# Refining a nanobody against an Inhibitor I9 domain protein

The target is an Inhibitor I9 domain-containing protein from the mushroom Panaeolus cyanescens, and the chain used may be only one domain of it. The binder is a nanobody. Both are numbered sequentially along the chains shown, so antibody numbering schemes do not apply.

Target sequence: MDTSSTNNTSPVLTINKAENPTGEHIIAVKKDANLEDVIKLAKDPKSVTRLDIIHAFCGTFDKETLDKFLSHPDVRRVSEDGFMDD

Starting nanobody: QVQLVESGGGLVQAGGSLRLSCAASGISVSRNVMGWYRQAPGKERELVAGILSTVDLTYYADSVKGRFTISRDNAKNTVYLQMNSLKPEDTAVYYCAAIKLRPLPALYWGQGTQVTVSS

In silico complex, binder last:
């Protein structure tokens, strides 16, 4: 029995991958949302680095926390931070 | 060390355009967070636009979305703010800002450039 909403391919956020990941992630927040409200979902909110210029923050997050960010209505993007390999 | 030098400000009539430049040294514009703030007289400094090129992420304040465009030229290590359809309420000192991500995040500011939009 199909119970899914087939009217959409659900714009479910997925993590934008980096070629050379650092182990940190960048969480971009929607312009109308408070950055601190999303930061509070982290297990250690004081450890995150605010990237206010792009309305984002970064840090090291476990899978449980990343899943919360991916489903949060105020989050617009979750990306792996990466090294540039030039 | 890190130095951000803005240019391109001036007096312009409403409806006009200006392009601001931020020449950076001691920091790679392609690998770090770059952006623009502005501060009007009697107001707090406010974020206008930002870019982090490594993850192709941009931000624009609602008041400027559709009118301003942030971009960069990696060869010149320079960030731009193209300002179109200028309004008197865009009058402010515009500051280039950067977050150098490594080794520890640090915030840097330019000295600012005045933009005055006359009606």
């Amino acid at each position: 029995m199909d119970t899914s909403s087939t009217n959409n391919t659900s714009p479910v956020l997925t993590i934008n991958k980096a070629e050379n990941p650092t182990g940190e992630h960048i969480i971009a927040v929607k312009k109308d949302a408070n950055l601190e409200d999303v930061i509070k979902l982290a297990k250690d909110p004081k450890s995150v680095t605010r990237l206010d210029i792009i309305h984002a923050f970064c840090g090291t997050f476990d899978k449980e926390t990343l899943d919360k960010f991916l489903s949060h209505p105020d989050v617009r993007r979750v990306s792996e931070d990466g090294f540039m390999d030039d | 060390q890190v130095q951000l030098v803005e240019s391109g400000g001036g007096l312009v009539q409403a409806g006009g355009s200006l392009r601001l430049s931020c020449a950076a040294s001691g920091i790679s514009v392609s690998r770090n967070v770059m952006g623009w703030y502005r501060q009007a007289p009697g107001k707090e400094r406010e974020l206008v636009a930002g870019i982090l090129s490594t993850v192709d992420l941009t931000y624009y304040a609602d008041s400027v979305k559709g009118r301003f465009t942030i971009s960069r030229d990696n060869a010149k290590n320079t960030v731009y703010l193209q300002m179109n359809s200028l309004k008197p309420e865009d009058t402010a000192v515009y500051y280039c800002a950067a977050i150098k991500l490594r080794p520890l995040p640090a915030l840097y500011w330019g000295q600012g450039t005045q933009v005055t939009v006359s009606s």

## The site

The target offers three neighboring kinds of surface. At its center is a greasy patch formed by L51, I53 and I54. To one side lie basic residues, K31, R76 and R77. To the other is an acidic region, with E24, D81 and D86 around the exposed side chains of F83 and M84.

The starting nanobody covered the greasy patch with V33 from CDR1, L52, L57 and Y59 from CDR2, I99 from CDR3, and the framework residues Y37 and L47. Its R31 paired with the target's D86, and its D62 with K31. The backbones of V55 and D56 hydrogen-bonded to R77.

Structures and outcomes alike were computed, not measured: each effect came from comparing how favorably a structure prediction model rated the interfaces. Every mutant was compared with the template, the best design so far.

## V to M at position 33 and G to D at position 35

In the template, V33 lay against L51, I53 and I54 of the target, while G35, also in CDR1, only grazed I53. After both substitutions, the model predicted a large loss in affinity relative to the template, which was kept. Neither new side chain could be placed reliably at the interface. A likely reason is that D35 brought a negative charge towards a greasy part of the target, though the two changes were not separated.

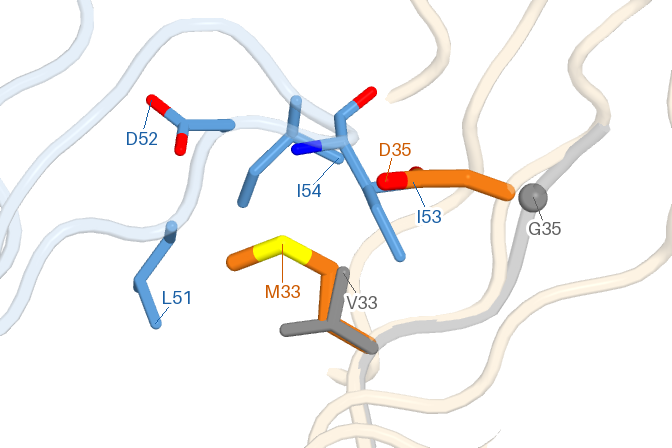
V33M and G35D laid onto the earlier design's pose, with the old side chains gray, the new ones orange, and target residues L51, D52, I53 and I54 blue. In every panel, a dashed line is a polar contact in that particular model; the text follows the consensus of the predictions, so the two can differ.

## I to Y at position 99 and R to H at position 102

Both residues are in CDR3. I99 rested on the target's L51 and I53, and R102 made slight contact with F83. Compared with the template, this pair produced much looser predicted binding, so the template stood. Y99 still met L51 but left I53, and H102 had no lasting contact. Elsewhere, R31 lost its salt bridge to D86 and T58 its backbone hydrogen bond to R76. The tyrosine hydroxyl may have suited this greasy spot poorly, but H102 could share the blame.

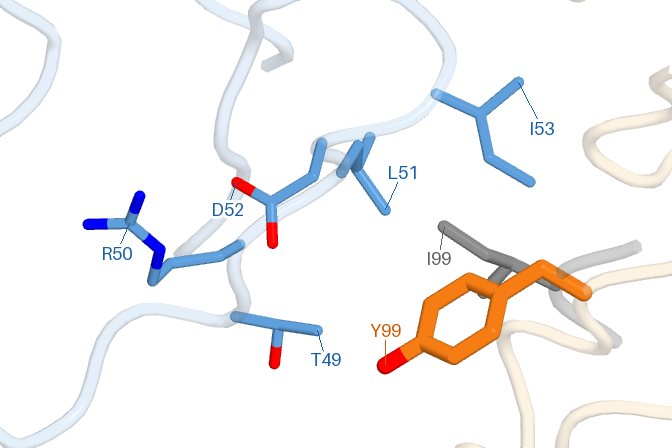
I99Y, shown with target residues T49, R50, L51, D52 and I53.

## L to Y at position 107

L107, near the end of CDR3, touched the target's I53 only lightly. With Y there, predicted binding held steady, and the template was unchanged. The new side chain hydrogen-bonded to D52. Tyrosine can offer both a ring and a polar group, but the extra bond brought no predicted benefit, perhaps because this position lies at the margin of the contact.

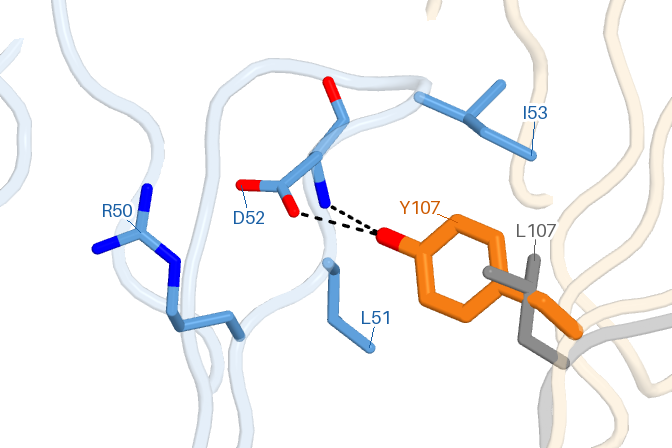
L107Y, shown with target residues R50, L51, D52 and I53.

## G to V at position 50 and T to Q at position 58

These CDR2 residues did different jobs. G50 sat close to I53 and I54 with little real contact, and T58 used its backbone to hydrogen-bond to R76. The predicted outcome of the double substitution was a strongly destabilized complex, and the template was retained. Neither V50 nor Q58 settled into a dependable position. G50 has no side chain, so the added bulk of valine may have crowded the nearby isoleucines. Q58 was not tested apart from it.

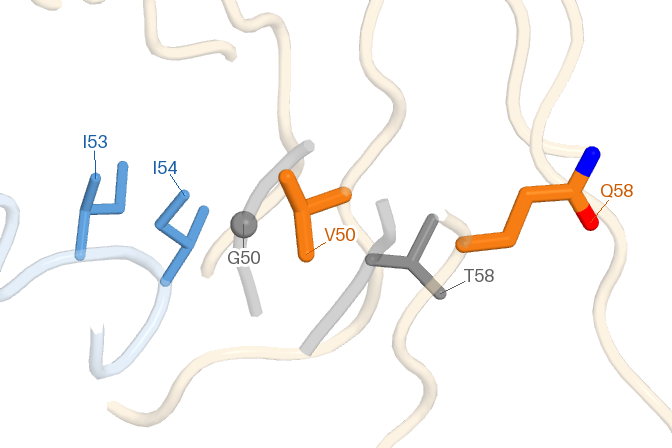
G50V and T58Q, shown with target residues I53 and I54.

## G to N at position 50 and Y to L at position 59

Position 50 was changed again, this time with Y59, whose large ring spanned K31, I54 and H55 of the target. The predicted effect was highly unfavorable for binding, and the template did not change. The side chain of N50 hydrogen-bonded to the backbone of I53, yet L59 kept only I54. Contacts from R31 to M84 and D86, and from V33 to L51, also disappeared. Leucine is smaller than tyrosine and has no ring, which probably explains the narrower reach at 59; how much each substitution cost is unknown.

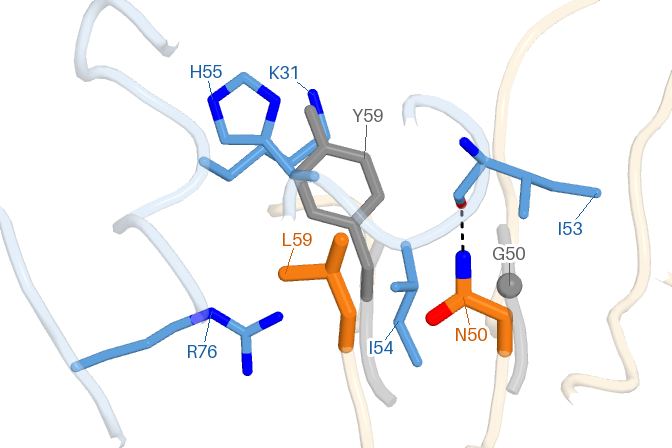
G50N and Y59L, shown with target residues K31, I53, I54, H55 and R76.

## T to D at position 58 and R to F at position 102

T58 again contributed its backbone hydrogen bond to R76, and R102 its slight touch on F83. After this pair of substitutions, the predicted affinity fell relative to the template, which was kept. D58 preserved the backbone bond, but its acidic side chain formed no salt bridge with R76. F102 found no stable partner. So little contact changed that the modelled interface does not really account for the loss.

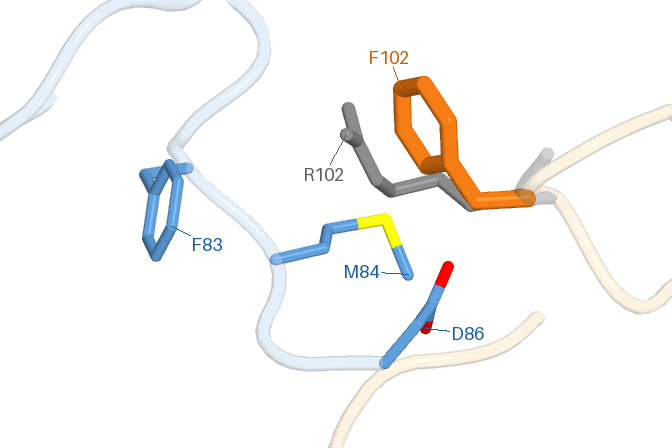
R102F, shown with target residues F83, M84 and D86.

## R to N at position 31 and L to R at position 101

R31, in CDR1, lay along M84 and D86 and formed a salt bridge with D86. L101, in CDR3, lightly touched L51. Compared with the template, this mutant produced tighter predicted binding, and both substitutions were carried forward. N31 gave up the salt bridge but rested on F83 and M84, and its side chain hydrogen-bonded to the backbone of M84. R101 formed salt bridges with E24 and D81 while still lying against L51. Positive charge facing two acids is a plausible source of the gain, though N31 may have contributed as well.

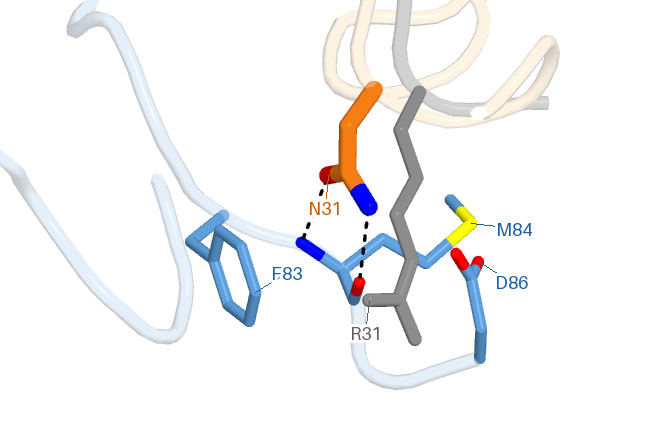
R31N, shown with target residues F83, M84 and D86.

## Y to Q at position 59 and R to N at position 101

In the new template, Y59 still covered K31, I54 and H55, and R101 held E24 and D81. With both replaced, predicted binding weakened, and the template stayed in place. Q59 kept only I54. N101 turned to T49, with a hydrogen bond and close contact, but lost both acids. S30 gained contact with M84 as N31 lost its own packing there. Uncharged asparagine cannot form the salt bridges arginine made, a likely part of the cost alongside the smaller footprint at 59.

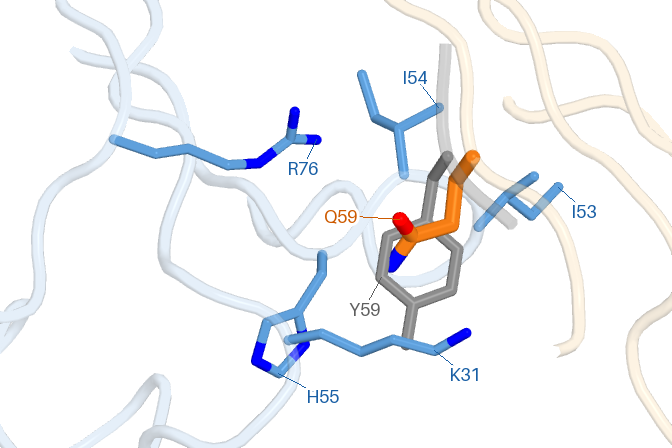
Y59Q, shown with target residues K31, I53, I54, H55 and R76.

## N to F at position 31 and V to Y at position 55

N31 rested on F83 and M84 and hydrogen-bonded to the backbone of M84. V55, in CDR2, nestled against I26 and S79, while its backbone hydrogen-bonded to R77. The predicted outcome was a severely destabilized complex, so neither substitution was kept. F31 lay against M84 and D85, and Y55 retained only its backbone bond. Phenylalanine's side chain cannot hydrogen-bond as asparagine's did, and tyrosine was probably too large for the place valine had filled.

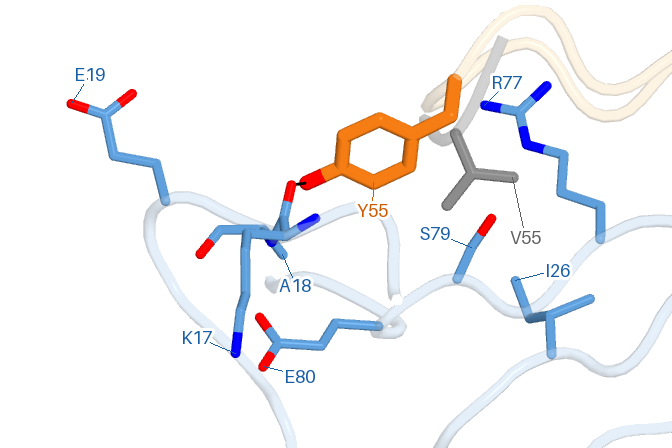
V55Y, shown with target residues K17, A18, E19, I26, R77, S79 and E80.

## N to T at position 31 and V to A at position 55

The same two positions were changed to smaller residues, from the same starting contacts. The predicted effect was unfavorable for binding, and the template remained. T31 made only faint contact with M84, and A55 only faint contact with I26, R77 and S79. L57 picked up I26, which did not make up the difference. Alanine's short side chain probably left part of valine's greasy contact unfilled, although T31 may also have contributed.

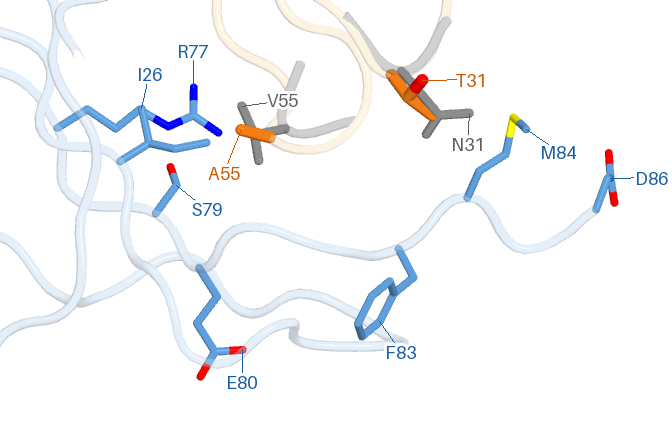
N31T and V55A, shown with target residues I26, R77, S79, E80, F83, M84 and D86.

## V to I at position 33 and I to F at position 99

V33 touched L51, I53 and I54, and I99 touched L51 and I53. After these substitutions, the mutant was predicted to have parity in affinity with the template, which was left alone. I33 kept all of V33's contacts. F99 moved from I53 to T49 while holding L51, and P105 lost its own contact with T49. All four side chains are greasy, so the exchange may simply have been balanced.

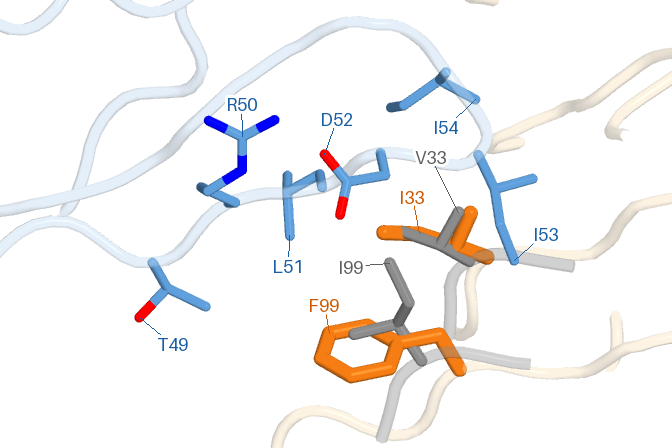
V33I and I99F, shown with target residues T49, R50, L51, D52, I53 and I54.

## T to I at position 58

T58 still offered its backbone hydrogen bond to R76. Compared with the template, the single substitution produced equivalent predicted binding, and the template was not altered. I58 did little more than brush R76. The hydrogen bond therefore appears dispensable in the model, perhaps because the neighboring backbone bonds to R77 already anchor this strand of contacts.

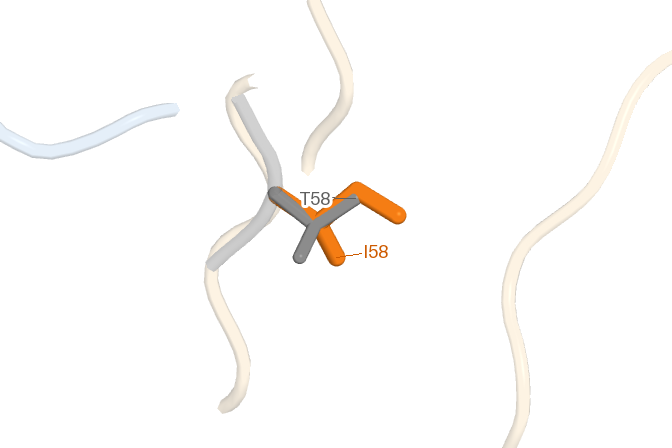
T58I, with no target residue close enough to be drawn.

## T to I at position 58 and I to F at position 99

Here the position 58 substitution was joined to the one at 99, where I99 met L51 and I53. With both in place, predicted binding improved, and the pair entered the template. I58 again only brushed R76. F99 lay against T49 and L51, with P105 once more giving up T49. Phenylalanine's broad ring suits a greasy surface, but T58I alone had been neutral and I99F was never tried alone. The gain belongs to the pair, and the contacts do not show why it appeared.

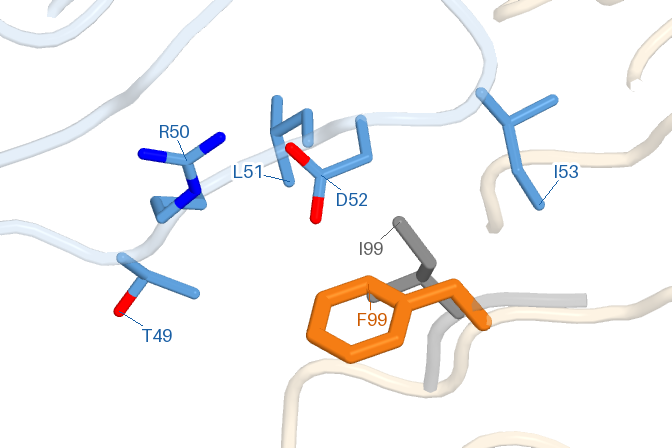
I99F, shown with target residues T49, R50, L51, D52 and I53.

## L to Y at position 107, in the new template

This substitution returned in a changed setting, with L107 still a minor contact for I53. The predicted outcome was a complex left essentially unchanged, so leucine stayed. Y107 now lay against I53 instead of bonding to D52. Its contacts differed between the two settings, but neither arrangement mattered much, in keeping with a marginal position.

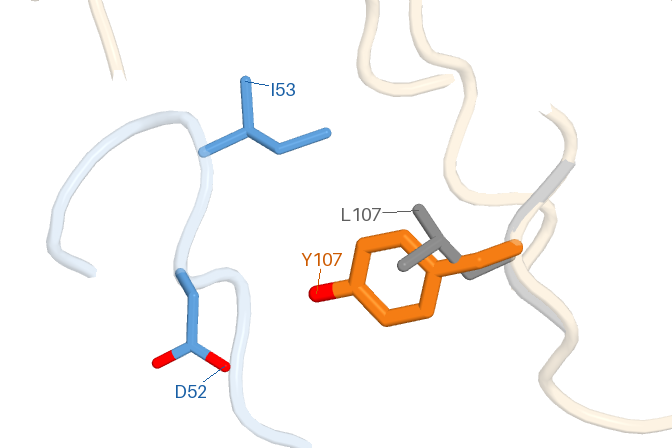
L107Y, shown with target residues D52 and I53.

## T to G at position 54 and F to I at position 99

T54, in CDR2, rested on G82, F83 and M84, and F99 on T49 and L51. The predicted effect was unfavorable for binding, and the template was kept. G54 had only faint contact with G82 and M84. I99 returned to L51 and I53, and P105 recovered T49, but R102 lost a salt bridge with E24. Glycine has no side chain with which to cover F83 and M84, a probable contributor, though the reversal at 99 may have counted too.

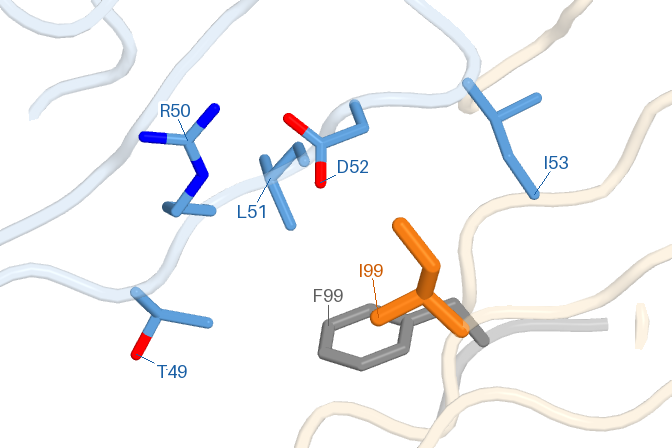
F99I, shown with target residues T49, R50, L51, D52 and I53.

## T to S at position 54

T54 began with the same contacts on G82, F83 and M84. After the change to S, the model predicted a gain in affinity over the template, and the substitution was adopted. The side chain of S54 hydrogen-bonded to the backbone of G82. Nearby, V55 gained contact with D81 and lost S79. Serine is smaller than threonine but keeps the hydroxyl, which may have allowed a closer polar fit. As a single substitution, it can be credited with the predicted gain.

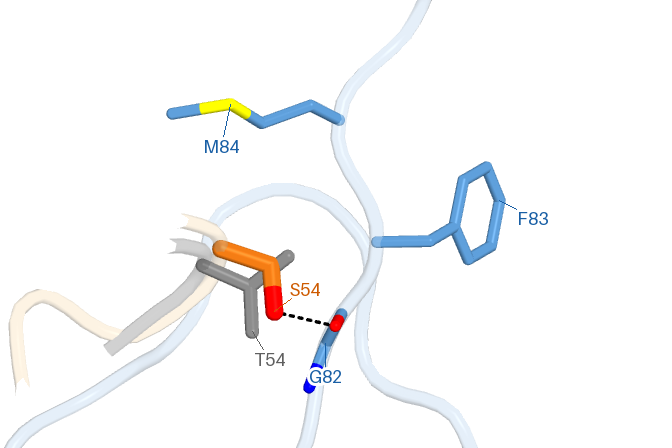
T54S, shown with target residues G82, F83 and M84.

## The best design

The best design carried R31N, T54S, T58I, I99F and L101R. It was predicted to bind far better than the starting nanobody, with a confidently modelled interface. In it, R101 paired with D81, and R102 with both E24 and D81.

Final nanobody: QVQLVESGGGLVQAGGSLRLSCAASGISVSNNVMGWYRQAPGKERELVAGILSSVDLIYYADSVKGRFTISRDNAKNTVYLQMNSLKPEDTAVYYCAAFKRRPLPALYWGQGTQVTVSS

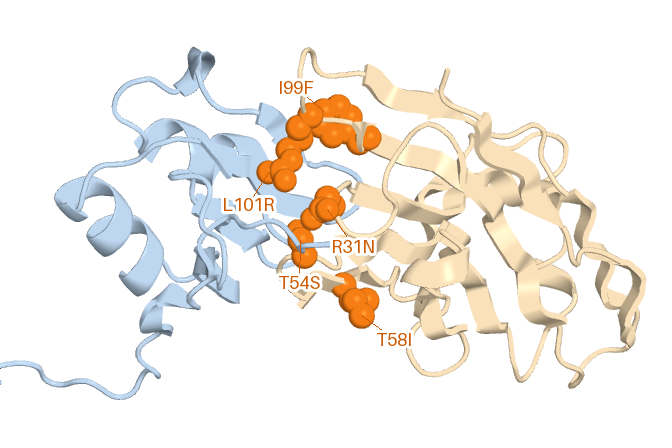
The whole final complex, with the target pale blue, the binder pale orange, and the side chains that differ from the start shown as orange spheres.

## What this target wants from a binder

The predictions favor a greasy center with polar and charged edges. Against L51, I53 and I54, they favor a compact aliphatic residue at 33 and a greasy one at 99, where F did best alongside I58. Y at 99 fared badly, but only together with H102. Position 59 favors a broad aromatic: L and Q both reached less of the target, though each came with another change. G50 is best left alone, since both mutants carrying a side chain there were predicted to be much worse.

Towards the acidic side, the predictions favor arginine at 101 and a small polar side chain at 54, with serine the best supported choice. At 31, asparagine, able to bond to M84's backbone, looked better than F or T, although every test there included a second change. At 55, valine appears to fit between alanine, too small, and tyrosine, too large, with the same caution.

Positions 58 and 107 are more forgiving: I58 and Y107 were each neutral alone. The main things to avoid are bulk at 50, acidic charge near the greasy center, and the loss of positive charge facing E24 and D81. Whether any of these designs truly binds remains to be tested.